How can an antibody grip a surface where greasy side chains lie beside acidic ones and exposed backbone? Covering nonpolar groups pays, but any polar group that loses its water needs a new partner. Here that surface belongs to PurS, a subunit of phosphoribosylformylglycinamidine synthase. Every structure and binding outcome below is a computational prediction, and none comes from an assay.

Target sequence: MNANVTVYVSLKEGVLDPQGSAVEKSLHQLGYESVADVRVGKTMTLTMSGDSKEAIAKQVEAMCDQLLANPVIEDFTYEIEEVLSV

Starting antibody Fv: VH: EVKLVESGGGLGQPGGSLRLSCATSGFSLNDTLINWARQPPGKALEWLGFIVTVEDASTTEYSASVKGRFTISRDNSQGILYLQMNTLRAEDSATYYCARRTRYGMSYWGQGTSVTVSS VL: DVLMTQTPLSLPVSLGDQASISCRFSQSLLDKHGKNYLEWYLQKSGQSPKLLIYKASNRFSGVPDRFSGSGSGTDFTLKISRVEAEDLGVYYCFQSKHLPYTFGGGTKLEIK

In silico complex, binder last:
């Protein structure tokens, strides 16, 4: 099957995010004082193929663990969308 | 080559202070997590806390046994981490280690530095 | 806080024996990706600890294949299929799923 995979990578909860803090400060200066916590992450979109959705998920987990995320400081989530034939 | 070297151990007095250093080389402190652990003579290893650094911003966590008494800090320009030990107690007598956590766990350890707190 | 128990505290063996060390936890060490945040370390006399096993079952680089880790969730085991003299020392499990992180109490592997 063919799939589009979206991977979301963000810093672990409790890890200070200086990019997020800088954005939060700028939002306060623009008058958005109700903004309490800004977290900046990465999104990666993959096109890939595999034998099943489960097989693709295993490959995505491995790629995140090995390269796409830093498991010491980051978390990831992902979505697998099956490509419908045209 | 990744290396960690602890120093600053020695004799302390109850209620006093000591500062330990962990000199690092062969890697950047950015996007790294460094643990401190200790081992009293003849006893088990004890995790003390960590410091994780992202873009020169640091997050620290501590074990209950040292929280409020010990502070972990860093000097990125020198590649040195510190363990500030305040309000020393006899039970703080131990060998102190710094260790770098990688995706595989604590893959790099220093040789340790000994602290003795006399009664 | 996670409660943990490492057993046995002392494990006398003859060279060539199989050895088995257990760690049990009051909370699961699984993350949402199915990874167990459990490591095994060996500390030989006079040395710093060395990583043996990570994520419960993966041997670290250079670790002989006579070492194997197993278990998931709350119960974990380290096995040594044939103990050699270089394997003697104190073994620790370590969990890094729940703050504060914790070492087990240690298992001293020693000659009978």

Numbering runs sequentially along each chain. Each variant is built on, and compared with, the best design so far, called the reference.

## Variant 1

Q: Heavy-chain Ala57, in CDR-H2, rests on target Pro18. Could mutating it to Val give a tighter hold?

A: Yes, a tighter hold is predicted, and this becomes the reference. Valine keeps Pro18 and reaches target Leu16, probably burying more nonpolar surface.

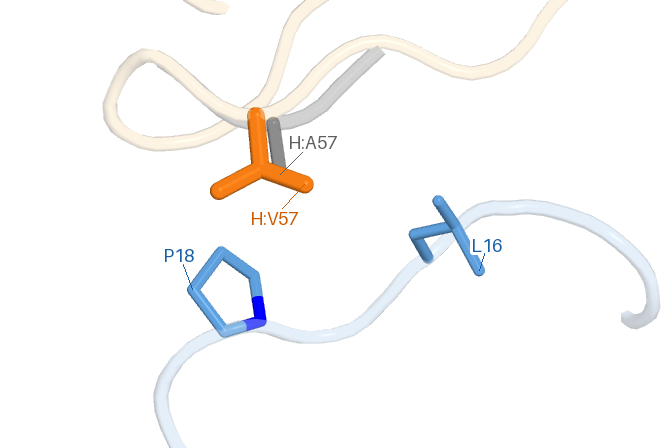
Heavy-chain Ala57 to Val beside Leu16 and Pro18, with the old side chain gray, the new one orange and target residues blue. In every panel, a dashed line is a polar contact in that particular model; the description keeps to bonds found in a majority of the models.

## Variant 2

Q: Heavy-chain Val57 touches target Leu16 and Pro18, Thr59 meets Val15 and hydrogen-bonds to Leu16's backbone, and Arg103 engages Asp65's backbone, Gln66 and Pro71. With Val57 to Tyr, Thr59 to Ala and Arg103 to Lys, should we expect improvement?

A: No, expect a steep decline. The pose shifts, Tyr57 trades Leu16 for target Gln19 and Ala22, and both backbone hydrogen bonds vanish. No single mutation can be blamed.

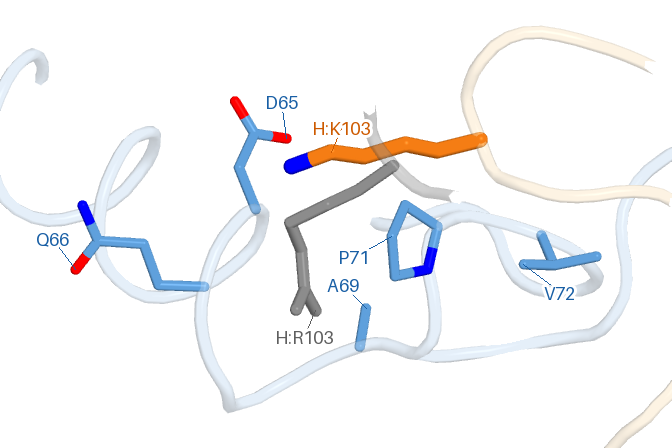
Heavy-chain Arg103 to Lys, with target Asp65, Gln66 and Pro71.

## Variant 3

Q: Heavy-chain Leu33, in CDR-H1, lies against target Val72. Does the Leu33 to Lys variant hold on more tightly?

A: Seemingly not; its predicted grip stays similar, and the reference stands. Lysine still touches Val72, its hydrocarbon stem perhaps substituting for leucine.

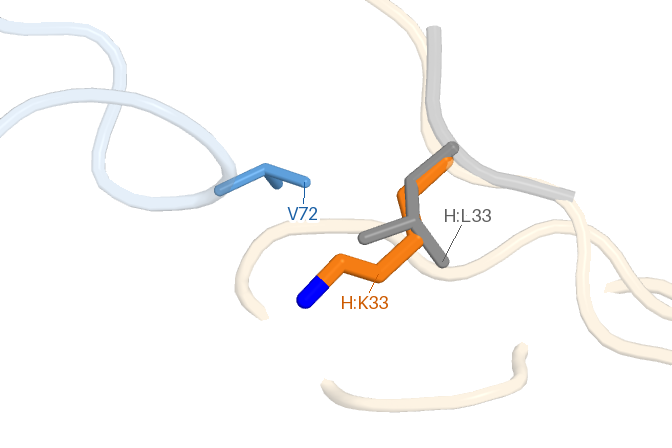
Heavy-chain Leu33 to Lys, with target Val72.

## Variant 4

Q: Heavy-chain Asp31 touches target Ile73, while Thr59 and Arg103 bond to target backbone. Do Asp31 to Asn, Thr59 to Gly and Arg103 to His strengthen or weaken the complex?

A: They weaken it greatly in the model, which finds no reliable pose. Glycine lacks threonine's hydroxyl and histidine lacks arginine's reach, but the cause remains open.

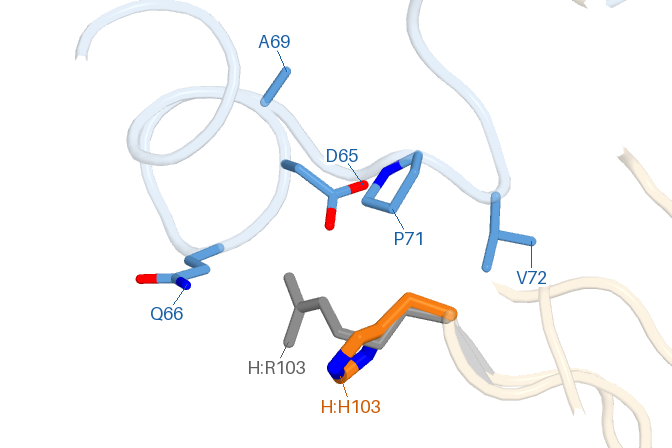
Heavy-chain Arg103 to His, overlaid on the earlier pose, with target Asp65, Gln66 and Pro71.

## Variant 5

Q: Heavy-chain Asp31 sits against target Ile73, and Ser58 grazes Leu16. Could Asp31 to Ile with Ser58 to Ala tighten the hold?

A: No, a much looser hold is predicted. The antibody has no dependable placement, so contacts cannot explain why.

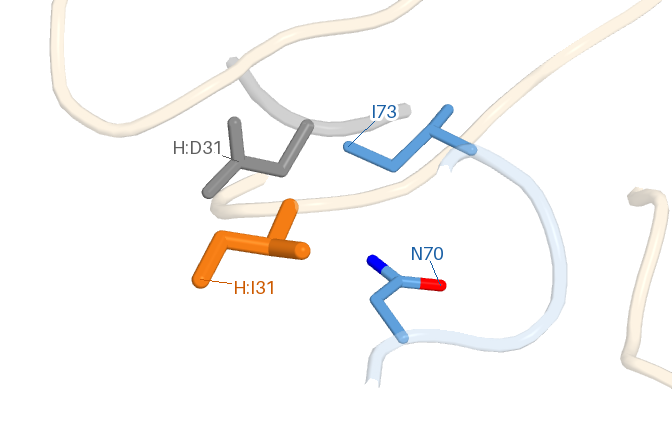
Heavy-chain Asp31 to Ile, with target Asn70 and Ile73.

## Variant 6

Q: Heavy-chain Val54 nestles against target Leu11 and Pro18. If we introduce Val54 to Pro, should we expect improvement?

A: No, expect a severe decline, with no trustworthy pose. Proline is also nonpolar, but its ring constrains the backbone and may distort CDR-H2.

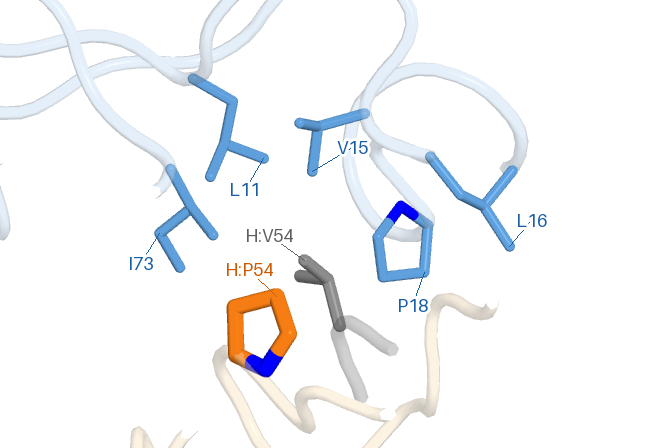
Heavy-chain Val54 to Pro, with target Leu11 and Pro18.

## Variant 7

Q: Heavy-chain Asp31 and Leu33 touch target Ile73 and Val72, respectively. Does the variant with Asp31 to Gly and Leu33 to Lys hold on more tightly?

A: Seemingly yes, by prediction, and it becomes the reference. Gly31's backbone hydrogen-bonds to target Asn70, Lys33 only brushes Val72, and heavy-chain Val52 lies against target Val15 and Ile73. Since Lys33 alone changed little, glycine probably helps, alone or with the lysine, perhaps by letting the loop settle.

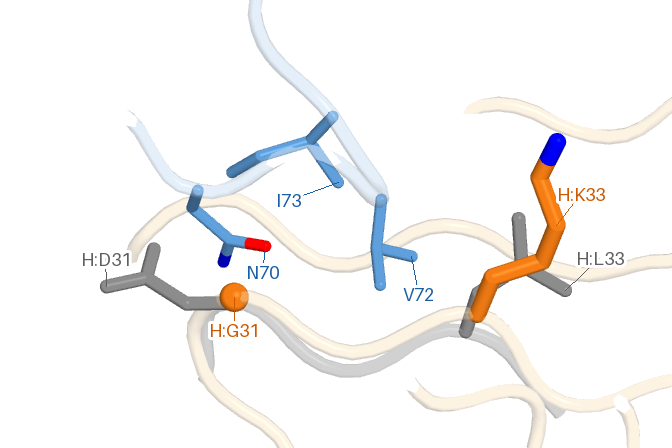
Heavy-chain Asp31 to Gly and Leu33 to Lys, with target Asn70, Val72 and Ile73.

## Variant 8

Q: Heavy-chain Glu55 touches target Pro18. Light-chain His33 packs against target Glu61 and Phe76, hydrogen-bonding to the former and to the latter's backbone. Do Glu55 to Asp and His33 to Gly strengthen or weaken the complex?

A: They weaken it sharply in the prediction, leaving the pose uncertain. Losing histidine's ring is a plausible cause, though the shorter acid may contribute.

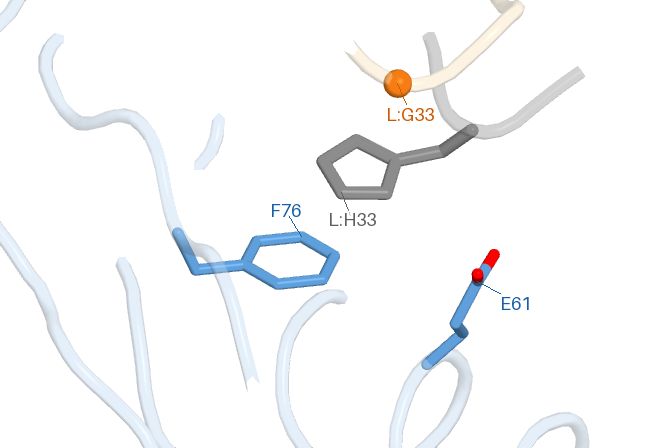
Light-chain His33 to Gly, with target Glu61 and Phe76.

## Variant 9

Q: Heavy-chain Val52 contacts target Val15 and Ile73, and Arg101 skims Val72. Could Val52 to Ile with Arg101 to Met tighten the hold?

A: Yes, the computed hold is tighter, and both carry forward. Their partners are unchanged, so contacts do not explain the gain. Fuller packing or less charge near Val72 might.

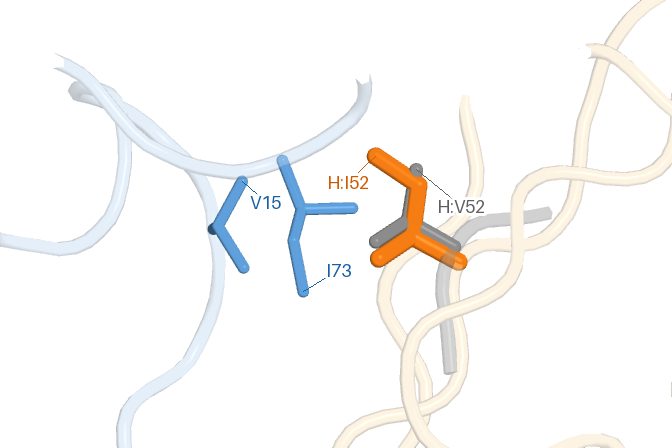
Heavy-chain Val52 to Ile, with target Val15 and Ile73.

## Variant 10

Q: Heavy-chain Val54 rests on target Pro18, and light-chain Tyr37 grazes Lys12. With Val54 to Ala and Tyr37 to Trp, should we expect improvement?

A: No, expect a large decline. Ala54 only brushes target Leu16 and Pro18, and Trp37 only brushes Pro71. Lost packing may matter, but this variant cannot separate the mutations.

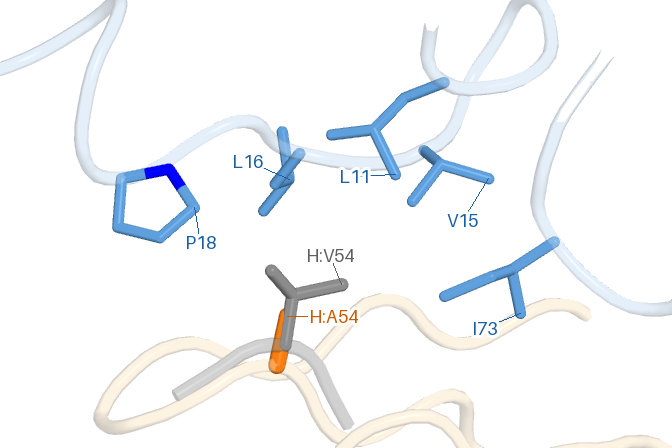
Heavy-chain Val54 to Ala, with target Leu11, Leu16 and Pro18.

## Variant 11

Q: Heavy-chain Gly31 bonds to target Asn70, Val57 covers Leu16 and Pro18, and Arg103 bonds to the Asp65 and Gln66 backbone. Does a variant with Gly31 to Pro, Val57 to Ile and Arg103 to Lys hold on more tightly?

A: Seemingly not; its modelled grip loosens greatly. Ile57 keeps valine's partners, but Pro31 trades Asn70 for Ile73, Lys103 touches only Pro71, and heavy-chain Ile52 loses Ile73. The missing hydrogen bonds may be responsible.

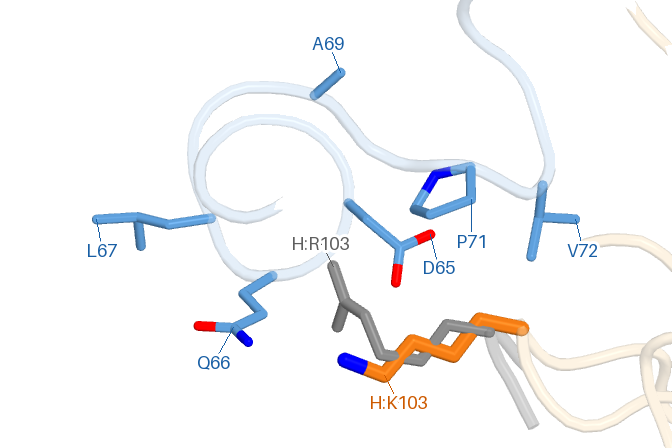
Heavy-chain Arg103 to Lys, with target Asp65, Gln66 and Pro71.

## Variant 12

Q: Light-chain Lys55 forms a salt bridge with target Asp65, while heavy-chain Tyr104 and Ser107 have no lasting target contact. Do Lys55 to Arg, Tyr104 to Phe and Ser107 to Thr strengthen or weaken the complex?

A: They strengthen it in the model, and all join the reference. Arg55 keeps the bridge, while Phe104 and Thr107 still lack steady partners. Heavy-chain Arg103 gives up Gln66 and Asp65's backbone, and now salt-bridges to Asp65. Arginine's broad charged tip may suit this acid, but no mutation's share is known.

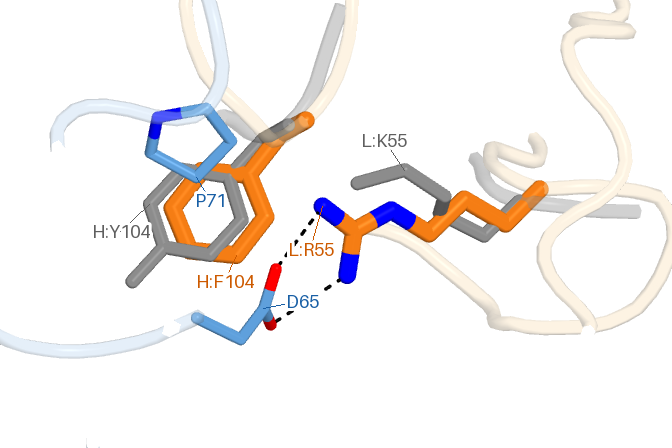
Light-chain Lys55 to Arg and heavy-chain Tyr104 to Phe, with target Asp65 and Pro71.

## Variant 13

Q: Heavy-chain Val54 touches target Leu11 and Pro18, and Arg103 pairs with Asp65 and rests on Pro71. Could Val54 to Ile with Arg103 to Ser tighten the hold?

A: No, a looser hold is predicted. Ile54 adds target Val15 and Ile73, but Ser103 keeps only Pro71. The lost salt bridge may outweigh the extra packing, or isoleucine may crowd the site.

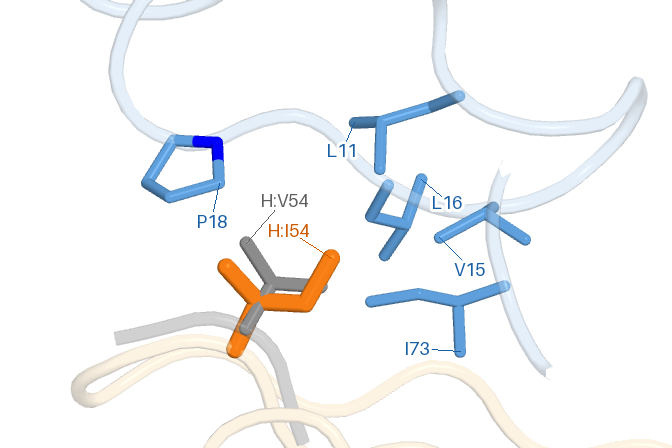
Heavy-chain Val54 to Ile, with target Leu11, Val15, Pro18 and Ile73.

## Variant 14

Q: Heavy-chain Lys33 lies against target Val72. If we introduce Lys33 to Tyr, should we expect improvement?

A: No, expect a steep decline. Tyrosine adds target Ile73, and heavy-chain Arg103 regains Asp65's backbone, but Gly31 loses Asn70 and Thr59 loses Val15. Unlike leucine or lysine, the rigid ring may displace its neighbours.

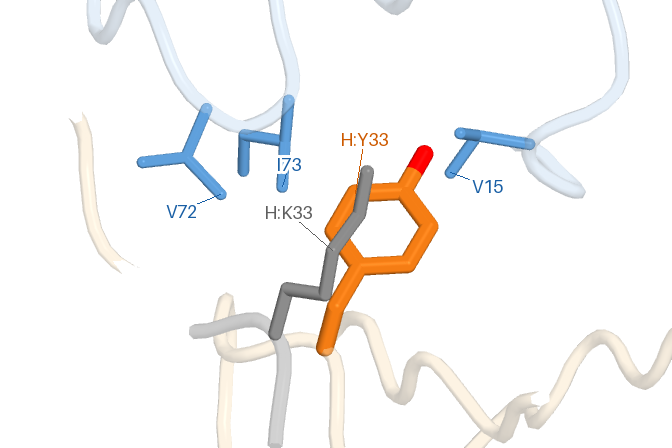
Heavy-chain Lys33 to Tyr, with target Val15, Val72 and Ile73.

## Variant 15

Q: Heavy-chain Thr32 grazes target Ile73, and Val57 covers Leu16 and Pro18. Does the variant with Thr32 to Asp and Val57 to Phe hold on more tightly?

A: Seemingly not; its predicted grip loosens. Phe57 adds target Asp17 and Ser21, while Asp32 has no steady partner. Either a ring covering polar residues or the new charge could be costly.

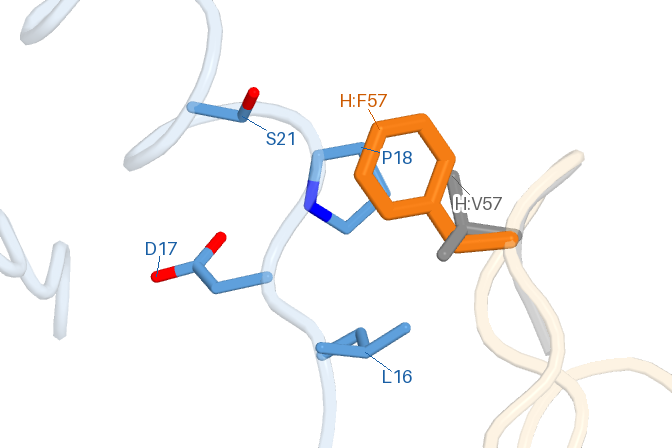
Heavy-chain Val57 to Phe, with target Leu16, Asp17, Pro18 and Ser21.

## Variant 16

Q: Heavy-chain Gly31 bonds to target Asn70, Val57 touches Leu16 and Pro18, and light-chain His33 bonds to Glu61 and Phe76. Do Gly31 to Leu, Val57 to Leu and His33 to Ile strengthen or weaken the complex?

A: They weaken the computed complex. Both leucines keep the old contacts, Leu31 adds Ile73, and light-chain Lys35 gains a salt bridge to target Asp65. Ile33 preserves histidine's packing but neither hydrogen bond, a possible reason for the loss.

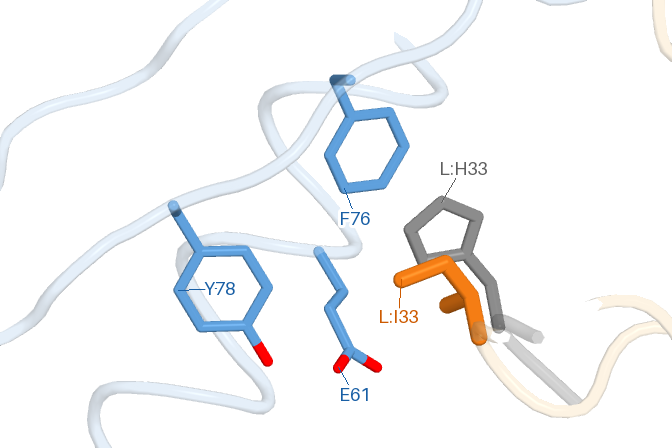
Light-chain His33 to Ile, with target Glu61 and Phe76.

## Variant 17

Q: Heavy-chain Thr32 skims target Ile73, heavy-chain Arg103 pairs with Asp65, and light-chain Tyr37 skims Lys12. Could Thr32 to Ile, Arg103 to Tyr and Tyr37 to Lys tighten the hold?

A: No, the predicted hold is far looser, with no convincing pose. Tyr103 cannot supply the salt bridge, though any of these mutations could be at fault.

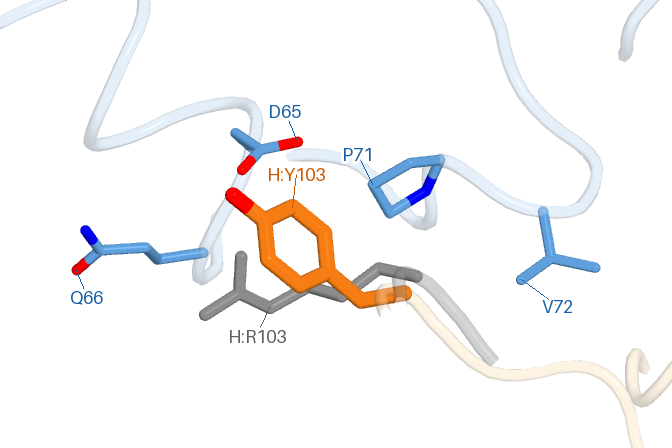
Heavy-chain Arg103 to Tyr, overlaid on the earlier pose, with target Asp65 and Pro71.

## Variant 18

Q: Heavy-chain Val54 sits against target Leu11 and Pro18. With Val54 to Ala alone, should we expect improvement?

A: No, expect a large decline. Alanine loses Leu11 and only grazes Leu16 and Pro18, probably leaving a nonpolar gap. This mutation could therefore account for variant 10's result.

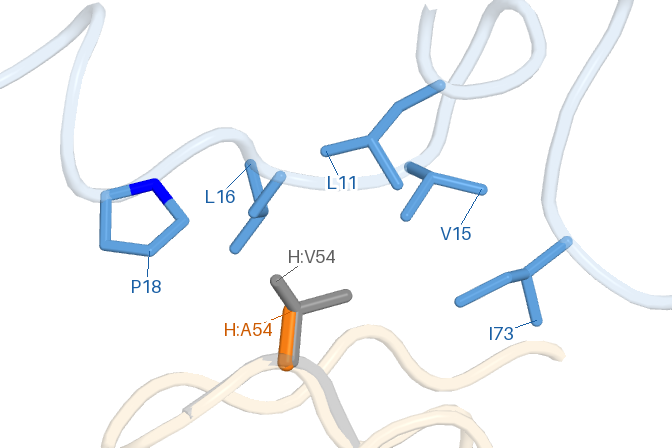
Heavy-chain Val54 to Ala, with target Leu11, Leu16 and Pro18.

## What the target wants

Variant 12 is the best overall, with a confidently modelled interface and far better predicted binding than the start. It carries heavy-chain Asp31 to Gly, Leu33 to Lys, Val52 to Ile, Ala57 to Val, Arg101 to Met, Tyr104 to Phe and Ser107 to Thr, plus light-chain Lys55 to Arg.

Final sequence: VH: EVKLVESGGGLGQPGGSLRLSCATSGFSLNGTKINWARQPPGKALEWLGFIITVEDVSTTEYSASVKGRFTISRDNSQGILYLQMNTLRAEDSATYYCARMTRFGMTYWGQGTSVTVSS VL: DVLMTQTPLSLPVSLGDQASISCRFSQSLLDKHGKNYLEWYLQKSGQSPKLLIYRASNRFSGVPDRFSGSGSGTDFTLKISRVEAEDLGVYYCFQSKHLPYTFGGGTKLEIK

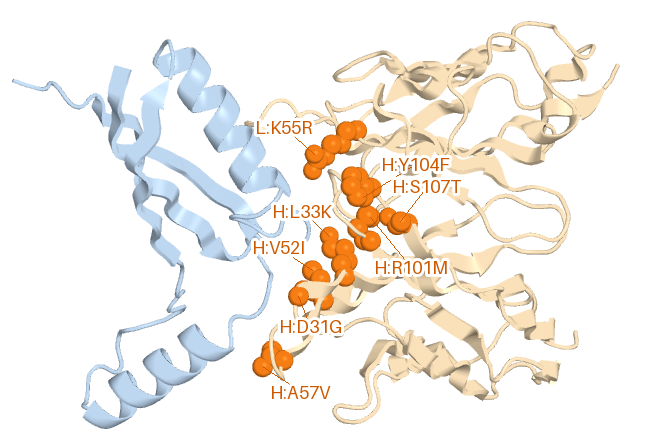
The final complex, with the target pale blue, the antibody pale orange and side chains differing from the start as orange spheres.

The predictions favor modest, branched nonpolar side chains over target Leu11, Val15, Leu16, Pro18 and Ile73, supplied by heavy-chain Ile52, Val54 and Val57. Beside target Asn70 and Val72, they favor heavy-chain Gly31 with its backbone hydrogen bond, and flexible side chains such as Lys33 and Met101.

They also favor keeping polar partners: heavy-chain Thr59 for Leu16's backbone, light-chain His33 for Glu61 and Phe76, and heavy-chain Arg103 and light-chain Arg55 for Asp65. Every replacement of Thr59, His33 or Arg103 fared worse, though always alongside other mutations.

The clearest things to avoid are alanine or proline at heavy-chain 54 and tyrosine at heavy-chain 33, with aromatic rings at heavy-chain 57 also suspect. Extra contacts alone do not ensure better predicted binding, especially when hydrogen bonds or salt bridges are lost.